# Mutating a minibinder against an RxLR effector protein

The starting design is a helical minibinder of 72 residues, and it has no reliably predicted position on its target, an RxLR effector protein from the Patescibacteria group.

Target sequence: MKLGDFARKHKTLFWSTNAYDQLDERAVVEAVLNYGDWETVKELFSIIGIKRTAEVFREWTRPELSRTNYYPKITHYFRLYFDRYAH

Starting binder sequence: MSEEEEEEFEELAERIFSMIASEDERLVRRALREAQEAAEAYPDDPEKRREAEKLIGFAEALLEDLEEEAAQ

This is the structural model for those sequences.
């Protein structure tokens, strides 16, 4: 399944656009980690890989950033999760 | 939906998340039980149910790993 097909399947997470094939990876990861249920998160991992998901997440949650698009609780949990499972 | 219910849910969700983040098997097991109860406590609010179900999934995955680590 490609990212565009995944976004189309989960369109409630991407209500601001119908151009699902043009969504970038950052936008998909942010929406899924913030708003998706656990099964949707696992599905994302199967599509782009947990390692790549962690790279995108870590890039945009670095403490040096003045702001982030991730909720604080989501940031804390996925930092812990990826440290355990995405070396 | 009352403001009291919103505050109760937010406090509950924060406590559940803190127990998960502790990575302590007993606290994570308690967090799983409380998240399951929360998923049923707000029948009129699918957003709260969805949030509680995400906590259930996170707690289940972590608890399984902590149990495996303890068994060595």
């Amino acid at each position: 399944m490609k990212l565009g097909d995944f976004a189309r399947k989960h369109k409630t997470l991407f209500w601001s656009t119908n151009a699902y094939d043009q969504l970038d990876e950052r936008a998909v990861v942010e929406a899924v980690l913030n708003y998706g249920d656990w099964e949707t998160v696992k599905e994302l991992f199967s599509i782009i890989g947990i390692k790549r998901t962690a790279e995108v997440f870590r890039e945009w949650t670095r403490p040096e950033l003045s702001r982030t698009n991730y909720y604080p609780k989501i940031t804390h949990y996925f930092r812990l999760y990826f440290d355990r499972y995405a070396h | 939906m009352s403001e009291e219910e919103e505050e109760e849910f937010e406090e509950l969700a924060e406590r559940i998340f803190s127990m998960i983040a502790s990575e302590d098997e007993r606290l994570v097991r308690r967090a799983l039980r409380e998240a399951q109860e929360a998923a049923e406590a707000y029948p009129d609010d699918p957003e709260k149910r969805r949030e509680a179900e995400k906590l259930i999934g996170f707690a289940e995955a972590l608890l399984e790993d902590l149990e495996e680590e303890a068994a060595q």

All structures and changes in binding described here are computed from modelled interfaces, not measured. Each variant mutates the binder and is compared with the parent sequence, meaning the best design up to that point.

## Phe17Met, Leu66Gln and Glu69Asp

The first variant combines Phe17Met in helix 1 with Leu66Gln and Glu69Asp in helix 3, and the predicted effect is negative. It gives up an aromatic ring, makes a hydrophobic position polar and shortens an acid. Neither design docks convincingly, so contacts cannot explain the result.

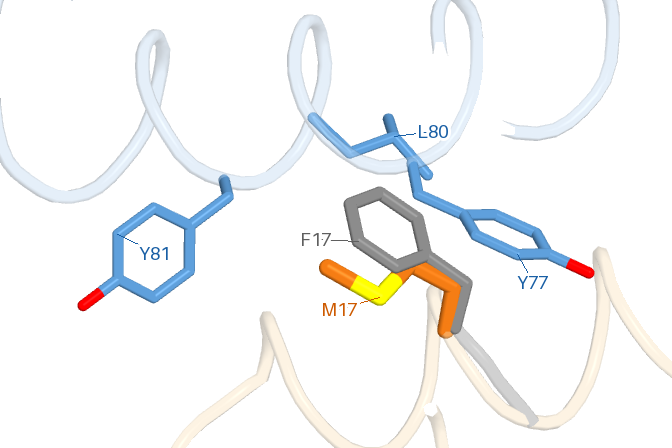
Phe17Met near target Tyr77, Leu80 and Tyr81, with the old binder overlaid on the new pose, the old side chain gray, the new one orange and target residues blue. Each close-up shows one of several predicted models, with close polar atoms joined by dashes; a bond that most other predictions lack is treated as absent in the text.

## Glu14Tyr and Ala21Asn

Placing Glu14Tyr and Ala21Asn in helix 1 has a negative predicted effect. The binder's position remains uncertain. Asparagine favors helices less than alanine does, which may contribute, but its effect cannot be separated from that of the tyrosine.

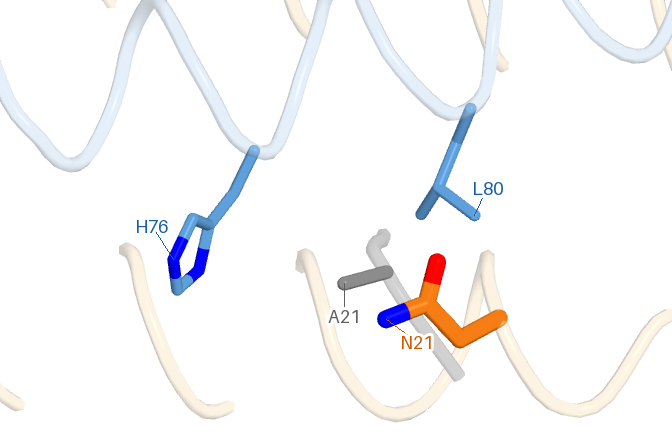
Ala21Asn with target His76 and Leu80.

## Lys54Gln and Asp65Trp

For Lys54Gln and Asp65Trp, both in helix 3, the prediction is negative. Trading two charges for an amide and a large ring yields no dependable interface to interpret. The starting design remains the parent sequence.

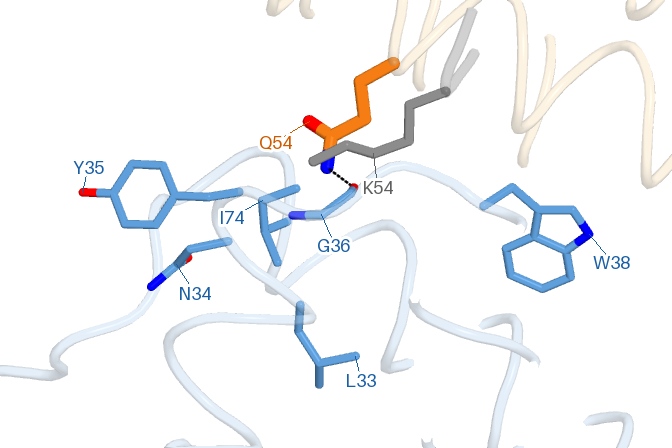
Lys54Gln with target residues including Leu33, Trp38 and Ile74.

## Glu6Asp and Lys54Leu

This variant pairs Glu6Asp in helix 1 with Lys54Leu in helix 3, and the predicted effect is positive. The binder now takes a defined position, with its Leu54 resting against target Trp38 and Phe78. Its Asp6 makes no consistent contact.

Leucine can cover these aromatic rings without the cost of burying lysine's charge or glutamine's polar amide. That makes it the likelier contributor, although neither mutation is tested alone. Both enter the parent sequence.

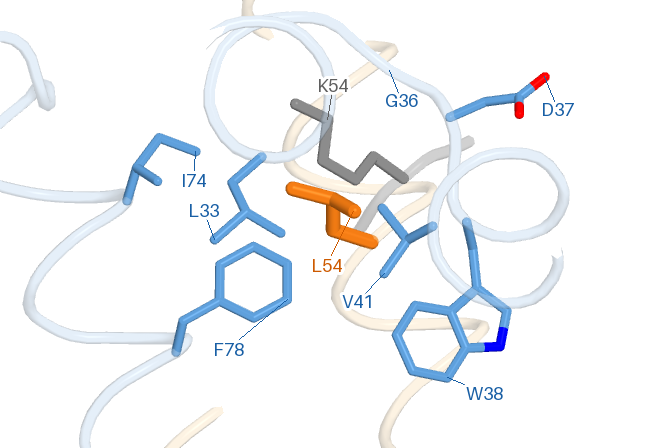
Lys54Leu among target Trp38, Val41, Ile74 and Phe78.

## Glu51Ala and Ala61Pro

Together, Glu51Ala and Ala61Pro in helix 3 give a negative predicted effect. In the parent sequence, Glu51 forms a salt bridge with target Lys73, and Ala61 grazes target Trp38 and Tyr85. The variant loses its defined position and is dropped. Alanine cannot pair with a charge, and proline, lacking a backbone amide hydrogen, disrupts helices, so either could be responsible.

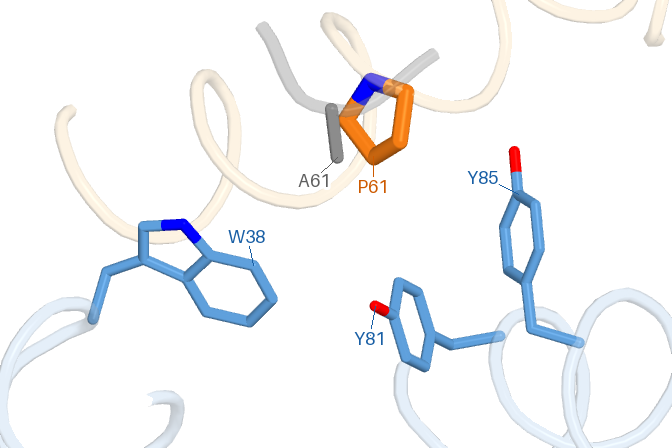
Ala61Pro beside target Trp38, Tyr81 and Tyr85.

## Ala61Thr

On its own, Ala61Thr in helix 3 has a positive predicted effect. Where alanine only brushes the target, binder Thr61 fits against target Tyr81 and Tyr85, and its backbone forms a hydrogen bond to Tyr85.

With a single mutation, the credit is clear. The somewhat larger side chain probably fills space beside the two rings that alanine leaves open. Thr61 is carried forward.

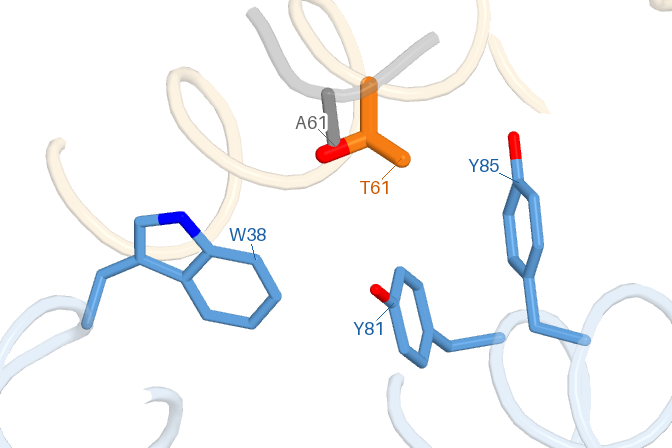
Ala61Thr beside target Trp38, Tyr81 and Tyr85.

## Glu10Arg and Glu69Gln

The predicted effect of Glu10Arg in helix 1 with Glu69Gln in helix 3 is negative. Binder position 10 loses its light contact with target Lys73, while the salt bridge from position 69 to target Arg84 dwindles to a glancing touch.

Both target residues are positively charged, so reversing one nearby acid's charge and neutralizing the other plausibly spoils the electrostatic match. The parent sequence keeps both glutamates.

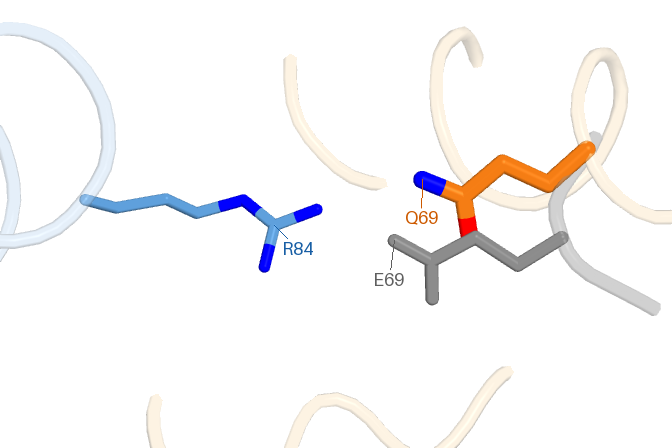
Glu69Gln with target Arg84.

## Glu23Ser and Phe58Val

Combining Glu23Ser in a loop with Phe58Val in helix 3 is strongly negative in the prediction. In the parent sequence, Glu23 forms a salt bridge with target Arg84, and Phe58 nestles among target Trp38, Tyr77, Phe78 and Tyr81. The variant cannot be placed reliably and is discarded.

Serine is short and uncharged, and valine probably lacks the reach to fill this aromatic cluster. Either loss could matter.

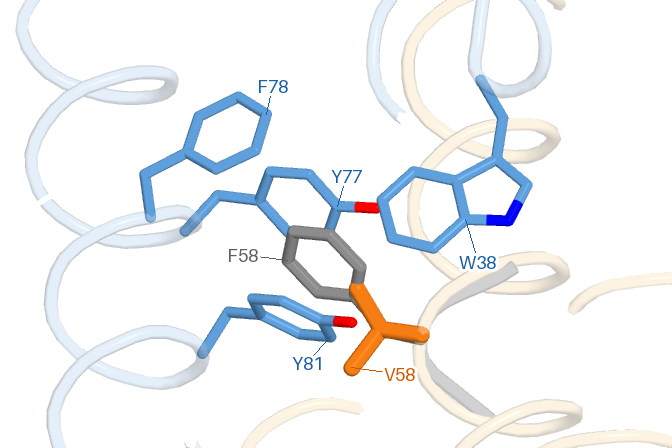
Phe58Val with target Trp38, Tyr77, Phe78 and Tyr81.

## Phe17Gly, Leu54Ile and Thr61Leu

Phe17Gly in helix 1, with Leu54Ile and Thr61Leu in helix 3, produces a large negative predicted effect. All three alter contacting residues: binder Phe17 lies against target His76, Tyr77 and Leu80, Leu54 against target Trp38 and Phe78, and Thr61 against target Tyr81 and Tyr85.

No clear binding arrangement survives, and the parent sequence stands. Glycine may loosen helix 1, or the reshaped side chains on helix 3 may fit poorly.

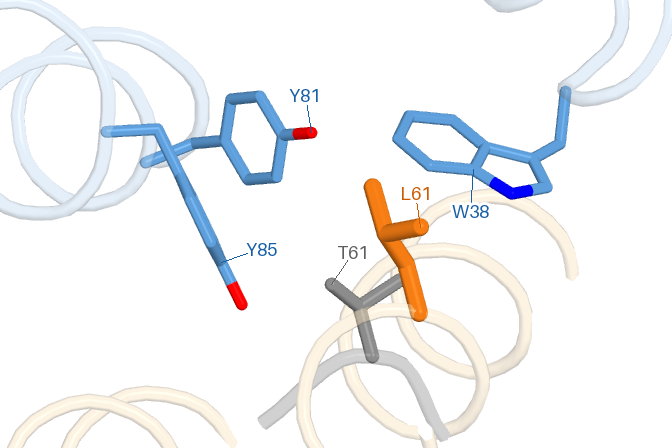
Thr61Leu near target Trp38, Tyr81 and Tyr85.

## Ala13Lys, Arg50Lys and Phe58Tyr

With Ala13Lys in helix 1 and Arg50Lys and Phe58Tyr in helix 3, the predicted effect is strongly negative. Beforehand, binder Ala13 skims target Tyr77, and Phe58 occupies the aromatic cluster. Binder Arg50 lies against target Tyr35 and hydrogen bonds to the backbone of target Asn34.

The variant has no settled position and is set aside. Two of its mutations look conservative, but lysine lacks arginine's flat hydrogen-bonding group, and tyrosine adds a hydroxyl that may be costly to bury.

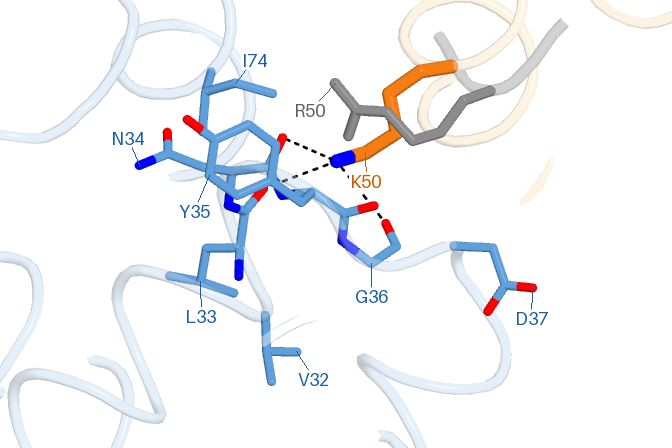
Arg50Lys with target residues Val32 through Asp37 and Ile74.

## Arg50Val and Phe58Tyr

Pairing Arg50Val with Phe58Tyr in helix 3 also has a large negative predicted effect. The docking again becomes uncertain, and neither mutation is kept. A valine side chain cannot reproduce arginine's hydrogen bond to target Asn34. Phe58Tyr is a suspect in this variant and the previous one, but both also remove binder Arg50, so the cause remains open.

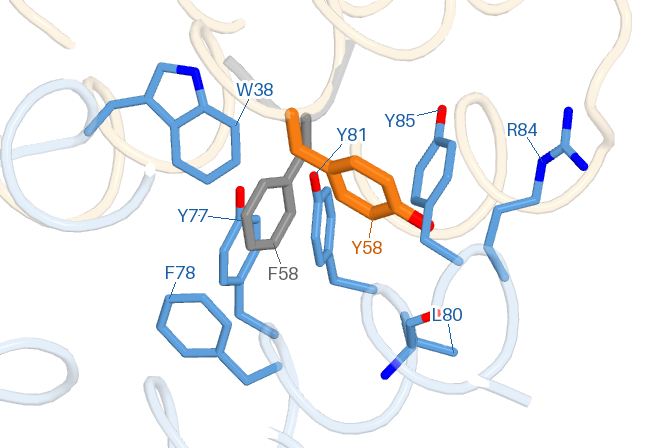
Phe58Tyr with target residues including Trp38, Tyr77, Phe78 and Tyr81.

## Phe17Ala and Glu53Arg

Phe17Ala in helix 1 and Glu53Arg in helix 3 together have a strongly positive predicted effect. Binder Ala17 only brushes target His76 and Leu80, where phenylalanine packed closely, and position 53 grazes target Trp38 both before and after. Elsewhere, binder Arg50 gains a hydrogen bond to the backbone of target Tyr35, while binder Ala21 loses its packing against target Leu80.

These contacts do not readily explain so large a gain. Perhaps alanine lets the binder settle better by removing bulk while, unlike glycine, supporting the helix. Both mutations join the parent sequence.

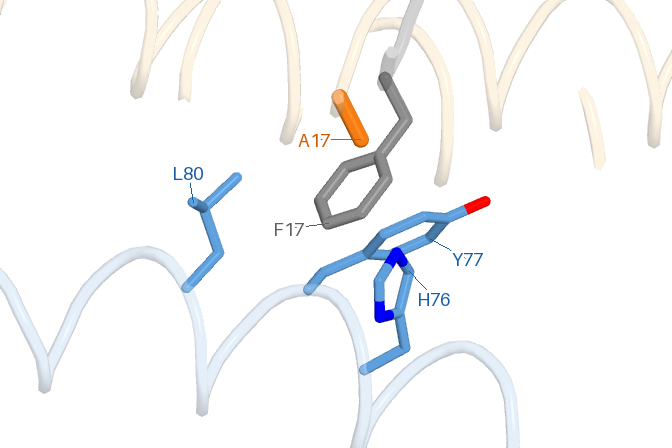
Phe17Ala beside target His76, Tyr77 and Leu80.

## Glu10Asp and Glu51Tyr

For Glu10Asp in helix 1 with Glu51Tyr in helix 3, the predicted effect is positive. Binder Asp10 forms a salt bridge with target Lys73, which the longer glutamate only grazed. Binder Tyr51 retains packing against target Lys73 and Tyr77, adds Ile74, and trades a hydrogen bond to Tyr77 for one to the Lys73 backbone.

Nearby, binder Leu54 shifts from target Phe78 toward Tyr77, and binder Phe58 leaves target Trp38 and Phe78 while gaining Leu80. Better charge pairing, broader packing or both may explain the gain. The two mutations are retained.

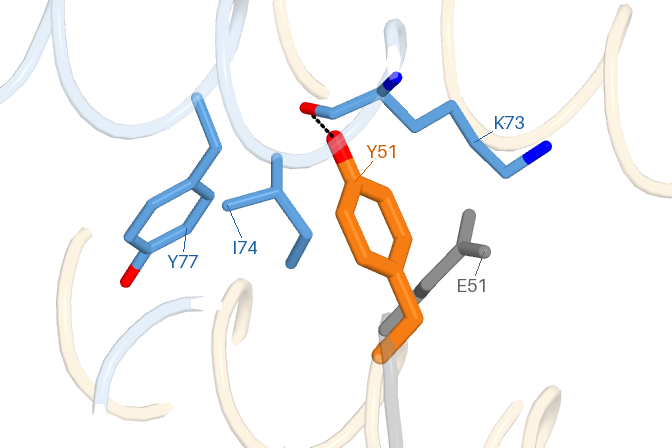
Glu51Tyr with target Lys73, Ile74 and Tyr77.

## Leu12Ile, Tyr51Glu and Leu54Ile

Leu12Ile in helix 1, with Tyr51Glu and Leu54Ile in helix 3, is essentially neutral in the prediction. Binder position 12 has no lasting target contact in either form. The restored Glu51 gives up target Ile74 but forms a salt bridge with Lys73 and a hydrogen bond to Tyr77. Binder Ile54 meets target Tyr77 and Phe78, where leucine met Trp38 and Tyr77.

Positions 51 and 54 thus appear to tolerate these alternatives, although opposing effects could be cancelling. The parent sequence is unchanged.

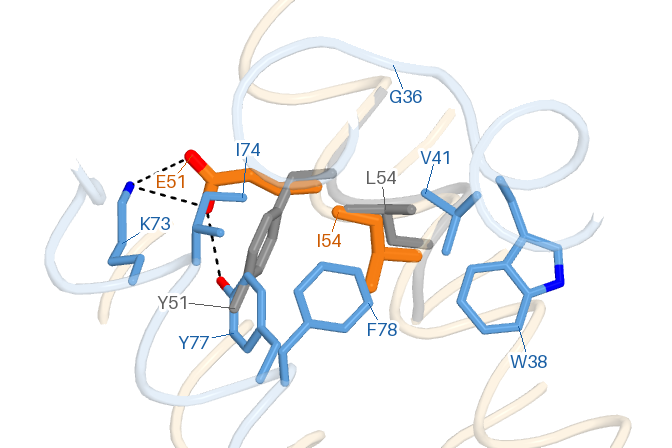
Leu54Ile and Tyr51Glu with target Trp38, Lys73, Ile74, Tyr77 and Phe78.

## Ala13Gln, Glu23Gln and Phe58Met

This variant carries Ala13Gln in helix 1, Glu23Gln in the loop and Phe58Met in helix 3, and its predicted effect is positive. Binder Gln13 reaches target Lys73 and Tyr77, hydrogen bonding to the latter, where alanine had no steady contact. Binder Gln23 holds target Arg84 through a hydrogen bond in place of a salt bridge.

Binder Met58 keeps target Tyr77 and Tyr81 and exchanges Leu80 and Tyr85 for Trp38 and Phe78. Long, flexible and nonpolar, methionine may suit this cluster in a way that valine and tyrosine do not. Binder Thr61 and Leu62 also gain packing against target Tyr81 and Arg84, respectively, while binder Tyr51 loses its hydrogen bond and binder Leu54 releases target Tyr77. All three mutations are carried forward, with their separate contributions unknown.

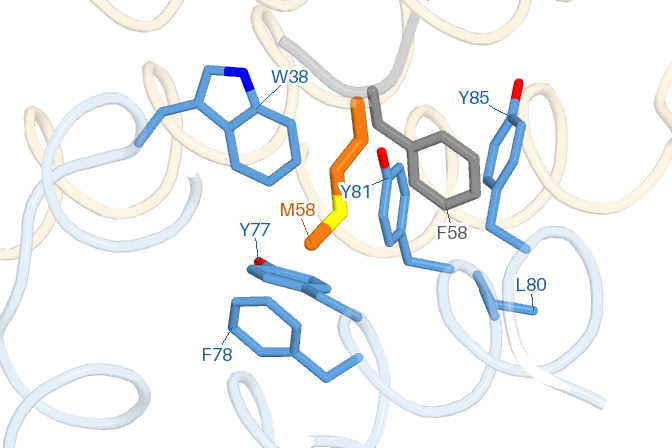
Phe58Met among target Trp38, Tyr77, Phe78, Leu80, Tyr81 and Tyr85.

## Gln23Leu, Arg50Glu and Leu66Val

Gln23Leu in the loop, with Arg50Glu and Leu66Val in helix 3, gives a strongly negative predicted effect. The binder no longer docks in a defined way, and the variant is dropped. Leucine at position 23 cannot keep the side-chain hydrogen bond to target Arg84, which binder Leu66 touched only lightly. Glutamate at position 50 cannot replace arginine as a donor to the backbone of target Asn34. Losing these polar contacts is a plausible cause.

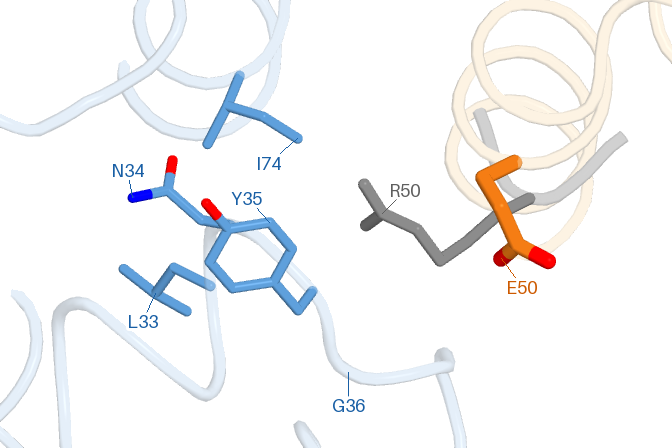
Arg50Glu near target Leu33, Asn34, Tyr35, Gly36 and Ile74.

## The resulting design

The best design carries Glu6Asp, Glu10Asp, Ala13Gln, Phe17Ala, Glu23Gln, Glu51Tyr, Glu53Arg, Lys54Leu, Phe58Met and Ala61Thr. Its predicted binding is far better than that of the start, and its interface is modelled with confidence.

Final binder sequence: MSEEEDEEFDELQERIASMIASQDERLVRRALREAQEAAEAYPDDPEKRRYARLLIGMAETLLEDLEEEAAQ

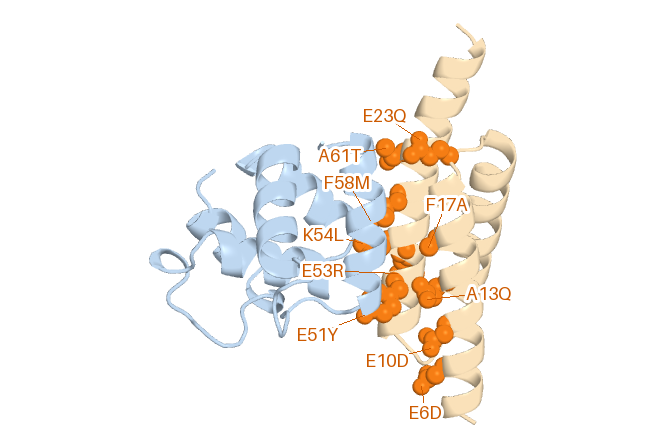
The final complex, with the target pale blue, the binder pale orange and side chains that differ from the start as orange spheres.

## What this target wants from a binder

The predictions favor a helix that covers the target's aromatic surface of Trp38, Tyr77, Phe78, Tyr81 and Tyr85. On the binder, this means leucine or perhaps isoleucine at 54, leucine at 55, methionine or phenylalanine at 58, and threonine at 61, the only gain traced to a single mutation. Helix 1 supports this face in the best design with a hydrogen-bonding glutamine at 13 and small alanines at 17 and 21.

Around that center, the predictions favor complementary polar groups. Binder Asp10 and a tyrosine or glutamate at 51 meet target Lys73. Binder Glu69 and a glutamine or glutamate at 23 meet target Arg84. Binder Asp65 hydrogen bonds to target Tyr85, and binder Arg50 to the backbone of target Asn34.

The predictions disfavor variants that replace Arg50, put valine or tyrosine at 58, introduce glycine or proline into the contacting helices, or strip polar partners from target Lys73 and Arg84. Each of these cautions comes from combined mutations, so each remains an inference.